# Editing a minibinder against GrdX

The target is the GrdX protein from Bacillota.

Target sequence: MIISNNKLVNENLSTHVEVLFSEMTLLETMEKARDLIHKGYILLTHPLSGSIKPNDTPYKSIALEKRLGPVDFQSMEIMEQSIARTRSLLEQRAVPDWPEECLEDFRAIDLDLIRNALRI

Starting minibinder: QRYRLRIARARDSNGNLYFLFRAILSSDDDDDDDDDGRNSRVIIKIALVEDDEDPEEVEEETEEEFEEEVKRLQ

Predicted complex (target, then binder):
């Protein structure tokens, strides 16, 4: 399953895996992934993978796998550290006011990162 | 491998200037359209212009660095 705020991920990958798409901030996307980990999901991807900082792009996609059982503390630790880092960076500066052409590219890069990570 | 270079600029809420460099890699198939995204990959680099830097010099120097990086990633 992928949780994402990126419409390209929803449009291109929803036929391969379950996609939870919503128009939400990058930070809200990460917080929803944390909620899923509390429900027994585990991270398949690192929330801060790739070279783009969370205050450079408004887009985020995170892959998780449903597991029945206790909360995966490794996933929770990674997710909490990632949220804390993201909050710190956004307090330093907001995402630049990128023109629409750049936003299109950020959406495409996010799709490529998650597609490559899941090999789909 | 061939690619197309695109450069854009943006400012943040504090007025800082950024460049976004994009290399759009085409497949080996010559029938692909420019920028349509079919079989295309995108590699990016972001550069911040510091207060004591000349934006034109930053753009030019970063472009050269980025093109070398793109060649290595191909």
């Amino acid at each position: 399953m992928i949780i994402s705020n990126n419409k390209l991920v929803n449009e291109n990958l929803s036929t391969h895996v379950e996609v939870l798409f919503s128009e939400m901030t990058l930070l809200e996307t990460m917080e929803k992934a944390r909620d899923l980990i509390h429900k027994g999901y585990i991270l398949l991807t690192h929330p801060l993978s790739g070279s783009i900082k969370p205050n450079d792009t408004p887009y985020k996609s995170i892959a998780l796998e449903k597991r029945l059982g206790p909360v995966d503390f490794q996933s929770m630790e990674i997710m909490e550290q990632s949220i804390a880092r993201t909050r710190s960076l956004l307090e330093q500066r907001a995402v630049p006011d990128w023109p629409e052409e750049c936003l299109e590219d950020f959406r495409a890069i996010d799709l490529d990162l998650i597609r490559n990570a899941l090999r789909i | 491998q061939r690619y197309r270079l695109r450069i854009a600029r943006a400012r943040d809420s504090n007025g800082n200037l950024y460049f976004l460099f994009r290399a759009i890699l085409s497949s080996d198939d010559d029938d692909d359209d420019d920028d349509d995204g079919r079989n295309s990959r995108v590699i990016i680099k972001i550069a911040l212009v510091e207060d004591d830097e000349d934006p034109e010099e930053v753009e030019e120097e970063t472009e050269e660095e980025f093109e070398e990086e793109v060649k290595r990633l191909q």

Every structure and binding outcome here comes from computer modelling rather than from measurement.

## 1. Isoleucine 46 to valine

The first mutant changes isoleucine 46 to valine in the binder's third strand, where the isoleucine rests against the target's Asp56, Trp98 and Phe106. Swapped into the starting design, the edit leaves predicted binding about the same.

Valine, one carbon shorter, still reaches Asp56 and Trp98 but loses Phe106, and the binder's Val42 slips off the target's Ile109. A slightly smaller hydrophobic residue seems tolerable here. The starting design remains the running best.

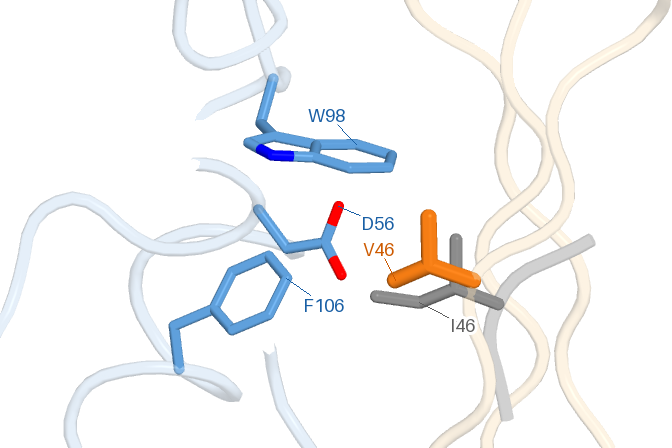
Isoleucine 46 to valine, with the old side chain in gray, the new one in orange and the target's Asp56, Trp98 and Phe106 in blue. These views use one predicted model apiece and draw its polar contacts as dashes; some don't hold up in repeat predictions, and the text doesn't count them.

## 2. Tyrosine 18 to isoleucine

On the second strand, the binder's Tyr18 hydrogen-bonds to the target's Arg93 and lies against Arg93, Pro96 and Trp98. What changing it to isoleucine produces is essentially unaltered predicted binding.

Isoleucine keeps the packing but cannot make the hydrogen bond. Meanwhile, the binder's Asp12 settles against Arg93 and its Arg22 gains a salt bridge to the target's Glu101, which may offset the loss. The edit is not kept.

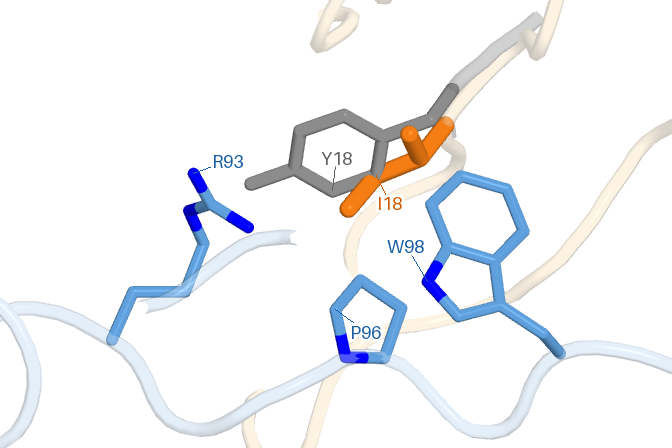
Tyrosine 18 to isoleucine, beside the target's Arg93, Pro96 and Trp98.

## 3. Asparagine 16 to arginine

The binder's Asn16, also on the second strand, has no lasting contact with the target. There is reason to expect that changing it to arginine makes binding stronger.

The longer side chain reaches the target's Arg93, and the binder's Arg6 gains a salt bridge to the target's Glu101. Pairing arginines may look unpromising, but their flat ends can stack despite the shared charge, so the added reach plausibly helps. This mutant becomes the running best.

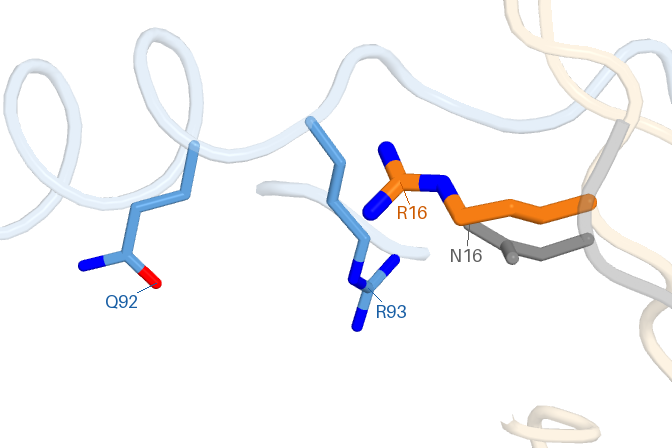
Asparagine 16 to arginine, near the target's Gln92 and Arg93.

## 4. Alanine 10 to aspartate, arginine 11 to alanine, arginine 22 to lysine

In the binder's first strand, Ala10 sits against the target's Trp98, and Arg11 makes a backbone-to-backbone hydrogen bond with Asp97. On the second strand, Arg22 forms salt bridges with the target's Glu101 and Asp105. Swapped into the running best, the three edits severely impair predicted binding.

The mutant has no reliable placement on the target. Pressing a charged aspartate against tryptophan could be costly, but no single edit can be blamed, and all are dropped.

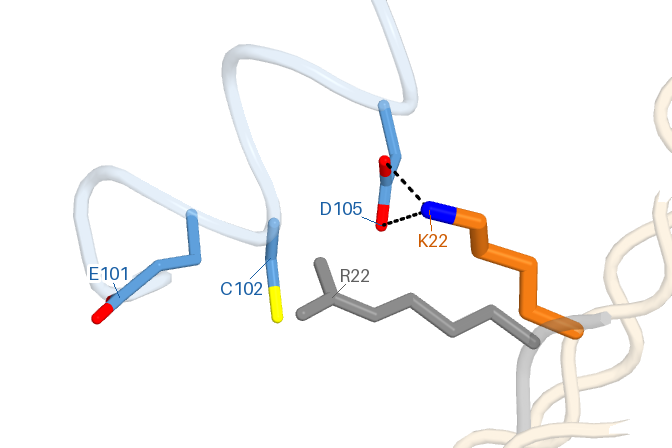
Arginine 22 to lysine, with the target's Glu101, Cys102 and Asp105.

## 5. Aspartate 36 to glutamate

Asp36 lies in an acidic binder loop and makes no steady contact with the target. What lengthening it to glutamate produces is weaker predicted binding.

The glutamate keeps the charge and finds no regular partner either, so the contacts do not explain the result. Asp36 stays.

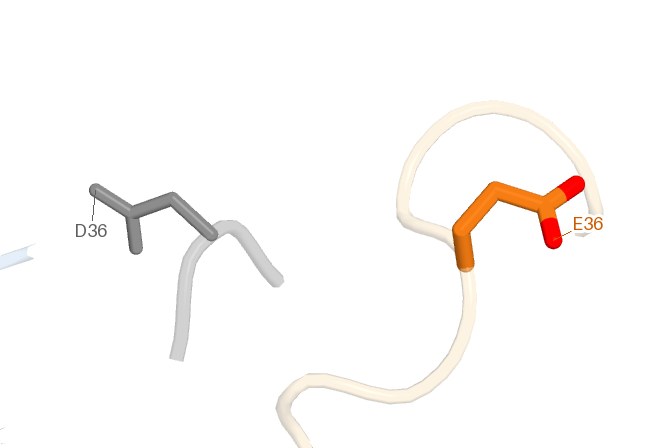
Aspartate 36 to glutamate, with the old binder laid onto the new pose and no target residue near enough to draw.

## 6. Arginine 16 to lysine

This mutant puts lysine in place of the binder's Arg16, which leans on the target's Arg93. There is reason to expect that the edit makes binding weaker.

Like the original asparagine, lysine holds no lasting contact. Positive charge alone is apparently not enough, and arginine's reach and broad, flat guanidinium group are the likelier assets. The running best keeps arginine.

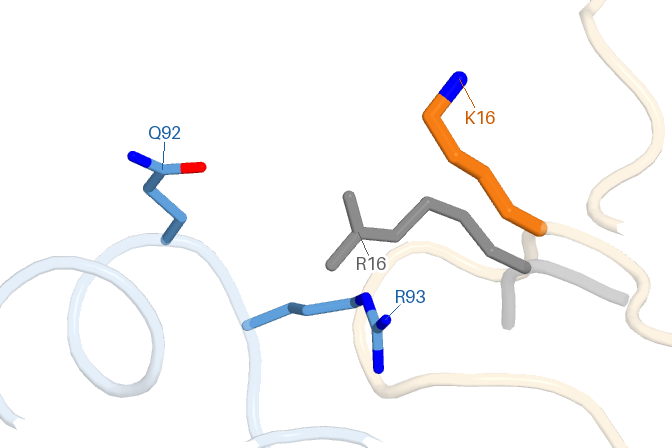
Arginine 16 to lysine, near the target's Gln92 and Arg93.

## 7. Aspartate 12 to methionine

The binder's Asp12, on the first strand, only grazes the target's Arg93, Ala94 and Pro96. Swapped into the running best, methionine sharply impairs predicted binding.

No trustworthy complex emerges, and the edit is discarded. Such light contacts hardly account for so large a loss. Perhaps a negative charge suits the neighborhood of Arg93, or aspartate helps shape the nearby turn in the binder.

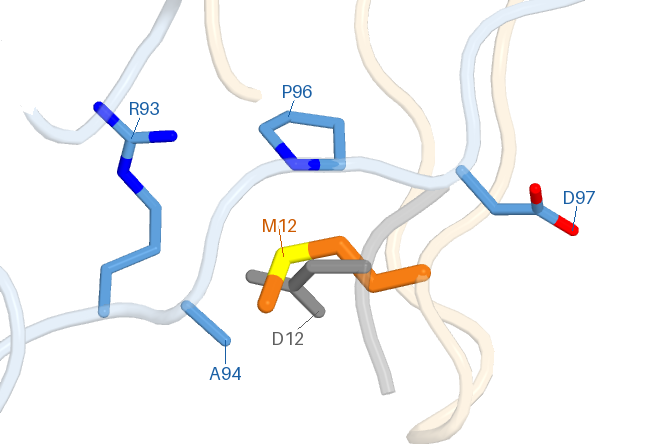
Aspartate 12 to methionine, alongside the target's Arg93, Ala94, Pro96 and Asp97.

## 8. Alanine 10 to leucine

The binder's Ala10 sets its methyl group against the target's Trp98. What changing it to leucine produces is far weaker predicted binding.

The mutant's position on the target becomes uncertain. Leucine is hydrophobic too, so size is the likely problem: extra bulk could pry the first strand away from the target and break the neighboring backbone hydrogen bond. Alanine stays.

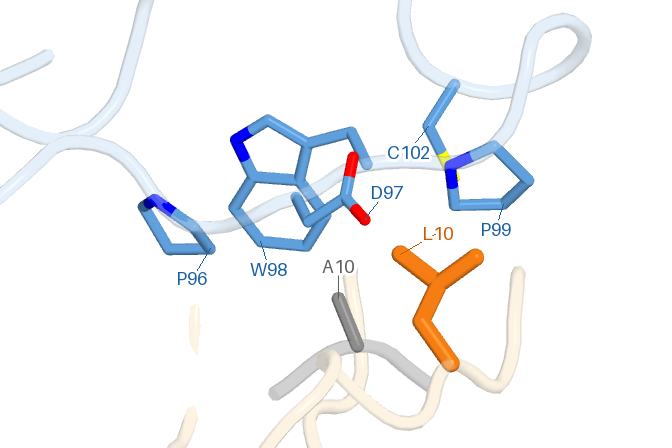
Alanine 10 to leucine, facing the target's stretch from Pro96 to Pro99 and its Cys102.

## 9. Isoleucine 46 to asparagine

The binder's Ile46, still touching the target's Asp56, Trp98 and Phe106, now becomes asparagine. There is reason to expect that this makes binding weaker.

Asparagine hydrogen-bonds to Asp56 and stays against Trp98, but loses Phe106, while the binder's Arg6 loses its salt bridge to the target's Glu101. Valine also gave up Phe106 without a predicted penalty, so the likelier trouble is a polar amide in a largely aromatic patch. The edit is not kept.

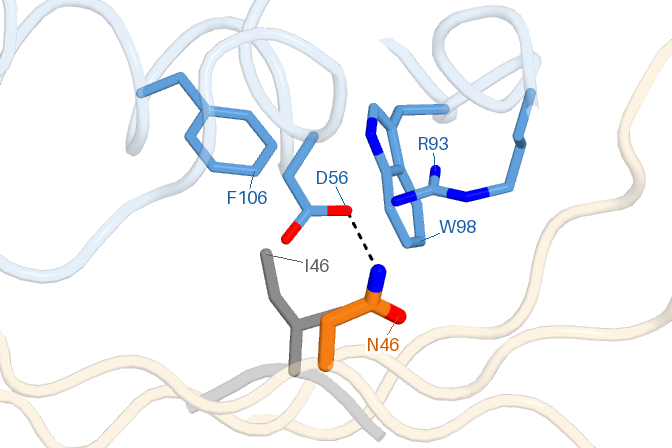
Isoleucine 46 to asparagine, among the target's Asp56, Arg93, Trp98 and Phe106.

## 10. Arginine 9 to lysine, tyrosine 18 to asparagine, isoleucine 46 to valine

These edits span three binder strands. Arg9 brushes the target's Pro99, Tyr18 hydrogen-bonds to Arg93 and lies against it, Pro96 and Trp98, and Ile46 meets Asp56, Trp98 and Phe106. Swapped into the running best, the set boosts predicted binding.

Lys9 remains peripheral. Asn18 preserves the hydrogen bond and the contacts with Pro96 and Trp98, and Val46 keeps all of isoleucine's partners this time. The binder's Asp12 and Leu48 now also rest on Arg93. Smaller side chains may let the surfaces nestle closer, though no edit can take individual credit. All three enter the running best.

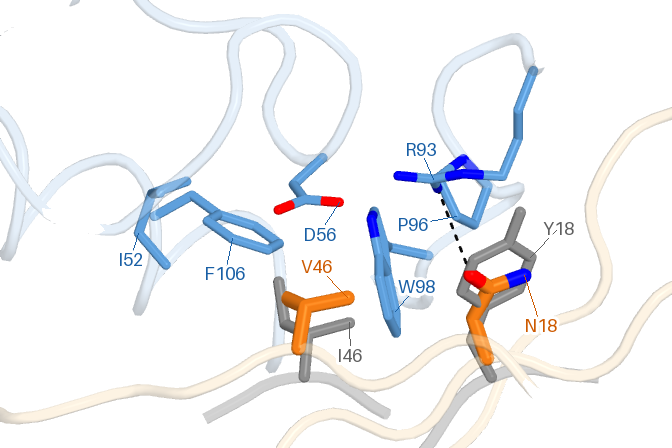
Tyrosine 18 to asparagine and isoleucine 46 to valine, with the target's Ile52, Asp56, Arg93, Pro96, Trp98 and Phe106.

## 11. Leucine 48 to glutamate

Leu48, on the binder's third strand, lies against the target's Arg93. What changing it to glutamate produces is much weaker predicted binding.

Although glutamate could in principle pair with arginine, the mutant finds no convincing docking position. The site may need nonpolar packing more than an opposite charge, since arginine has a greasy stalk as well as a charged tip. Leucine is retained.

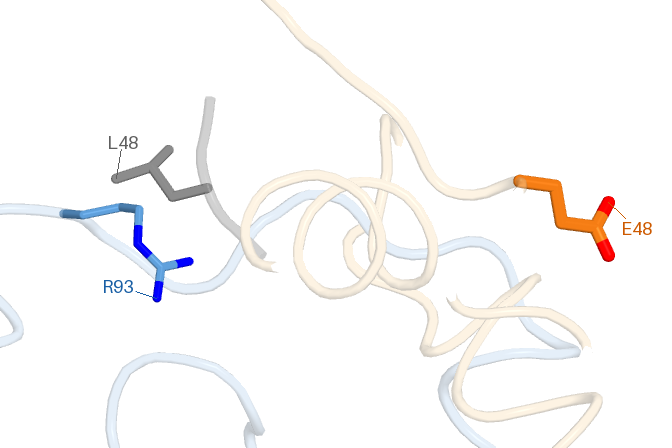
Leucine 48 to glutamate near the target's Arg93, with the mutant laid onto the earlier design's pose.

## 12. Arginine 11 to serine, aspartate 12 to glutamine, arginine 16 to histidine

In the running best, Arg11 pairs its backbone with the target's Asp97, Asp12 touches Arg93 and Pro96, and Arg16 hydrogen-bonds to the backbone of Gln92. There is reason to expect that replacing all three makes binding far weaker.

The complex can no longer be modelled with confidence. Earlier single edits at positions 12 and 16 each hurt the prediction, so both are suspects, but the contributions cannot be separated. None is carried forward.

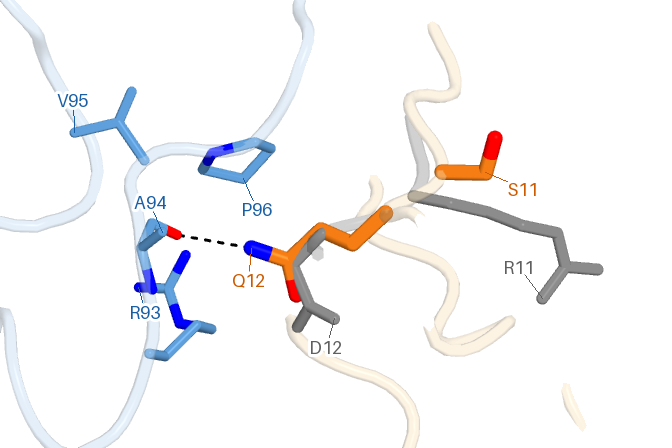
Aspartate 12 to glutamine and arginine 11 to serine, beside the target's Arg93, Ala94, Val95 and Pro96.

## 13. Alanine 8 to serine

The binder's Ala8, on the first strand, just skims the target's Cys102. Swapped into the running best, serine boosts predicted binding.

Ser8 lightly touches both Glu101 and Cys102 of the target. A small hydroxyl could suit the edge of this acidic helix, though contacts this faint do not establish the cause. The edit joins the running best.

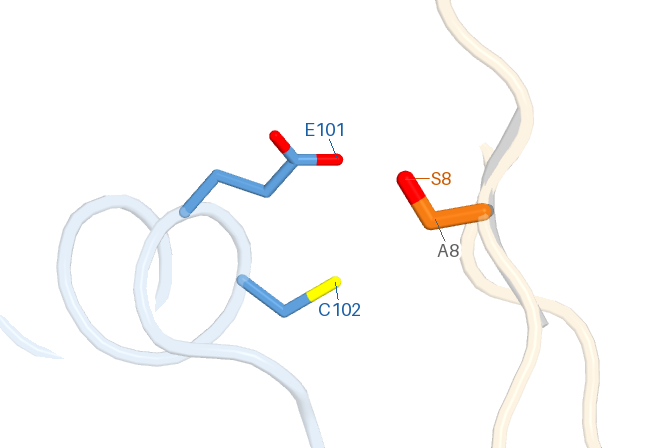
Alanine 8 to serine, next to the target's Glu101 and Cys102.

## 14. Alanine 10 to leucine, arginine 22 to tyrosine, arginine 38 to isoleucine

The binder's Ala10 sits against the target's Asp97 and Trp98, and its Arg22 forms a salt bridge with Asp105. Its loop residue Arg38 hydrogen-bonds to the backbone of the target's Ile120, close to the like-charged Arg115. What these edits produce together is far weaker predicted binding.

No dependable pose remains. Leucine 10 was heavily penalized on its own and could be enough to explain this, so the mutant says little about the other edits. All are discarded.

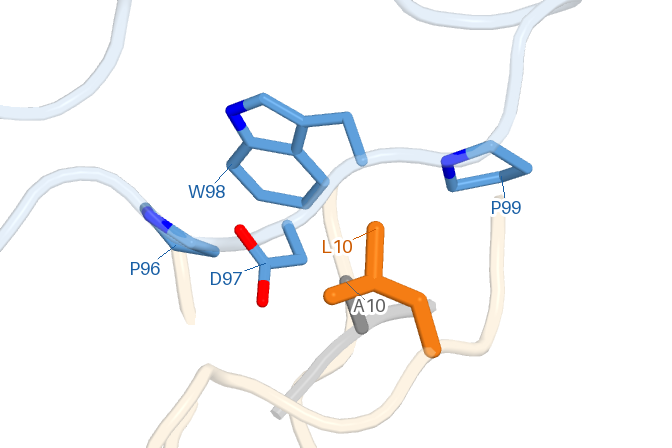
Alanine 10 to leucine, against the target's Pro96, Asp97, Trp98 and Pro99.

## 15. Phenylalanine 19 to histidine

Phe19, on the binder's second strand, has only a glancing contact with the target's Trp98. There is reason to expect that changing it to histidine makes binding much weaker.

Histidine keeps that faint contact, but the binder's Arg6 loses its hydrogen bond to the backbone of the target's Glu101 and its salt bridge to Asp105. Side chains alternate along a strand, and since positions 18 and 20 face the target, position 19 probably faces the binder's own core. A more polar ring there could unsettle the sheet. Phenylalanine stays.

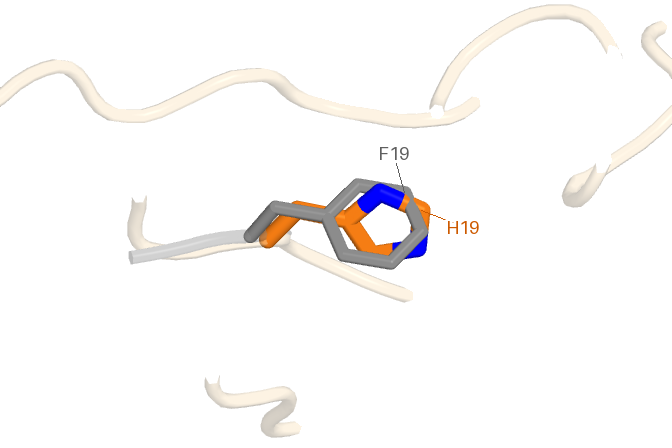
Phenylalanine 19 to histidine, with no target residue close enough to be drawn.

## 16. Valine 42 to leucine

On the third strand, the binder's Val42 scarcely reaches the target's Ile109. Swapped into the running best, leucine boosts predicted binding.

The longer side chain lies against Asp105, Ala108 and Ile109 on the target's helix, apparently filling space that valine left open. This seems to outweigh the lost hydrogen bond between the binder's Arg6 and the backbone of the target's Glu101. The edit is kept.

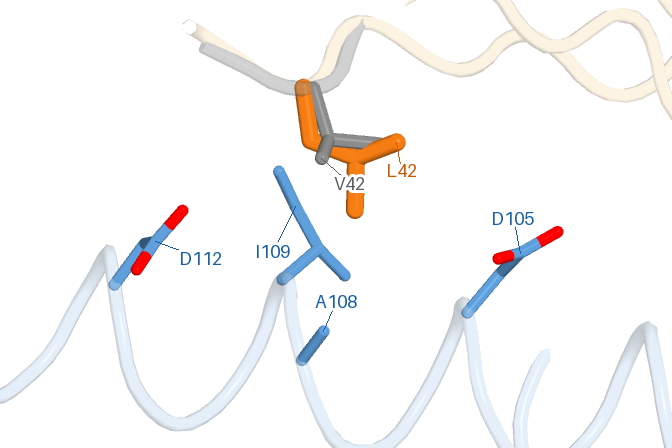
Valine 42 to leucine, with the target's Asp105, Ala108, Ile109 and Asp112.

## The best design and what GrdX asks of a binder

The last mutant is the best overall, with a confidently modelled interface and far better predicted binding than the start. It carries alanine 8 to serine, arginine 9 to lysine, asparagine 16 to arginine, tyrosine 18 to asparagine, valine 42 to leucine and isoleucine 46 to valine.

Final sequence: QRYRLRISKARDSNGRLNFLFRAILSSDDDDDDDDDGRNSRLIIKVALVEDDEDPEEVEEETEEEFEEEVKRLQ

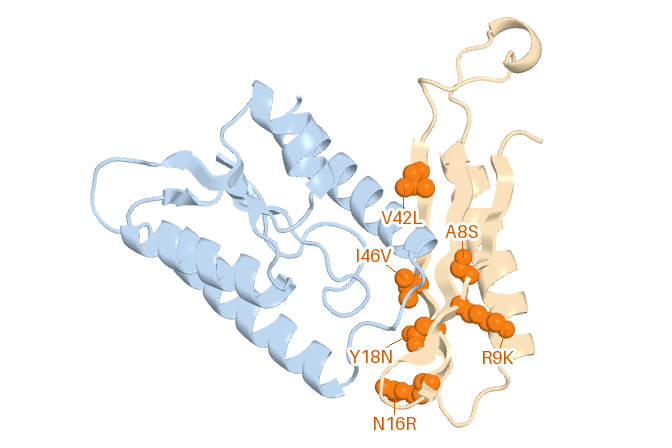
The whole final complex, with the target in pale blue, the binder in pale orange and the side chains that differ from the start as orange spheres.

The predictions favor a sheet that covers the target's Trp98, Phe106 and Ile109 with nonpolar side chains. The binder's Leu20 and Ile44, never edited, share that job with leucine at 42 and valine or isoleucine at 46. Small alanine suits position 10, beside the backbone hydrogen bond from the binder's Arg11 to the target's Asp97.

Around the target's Gln92 and Arg93, the favored binder residues are aspartate at 12, arginine at 16 and leucine at 48, with some freedom at 18. On the acidic side, the final model has the binder's Arg6 forming salt bridges with Glu101 and Asp105, its Arg22 pairing with Asp105, and its Ser8 hydrogen-bonding to Glu101.

In the binder, the predictions argue against bulk at 10, methionine at 12, lysine at 16, and polar replacements for the hydrophobic residues at 19, 46 and 48. They also counsel care with residues that hardly meet the target, where even aspartate 36 to glutamate carries a computed cost.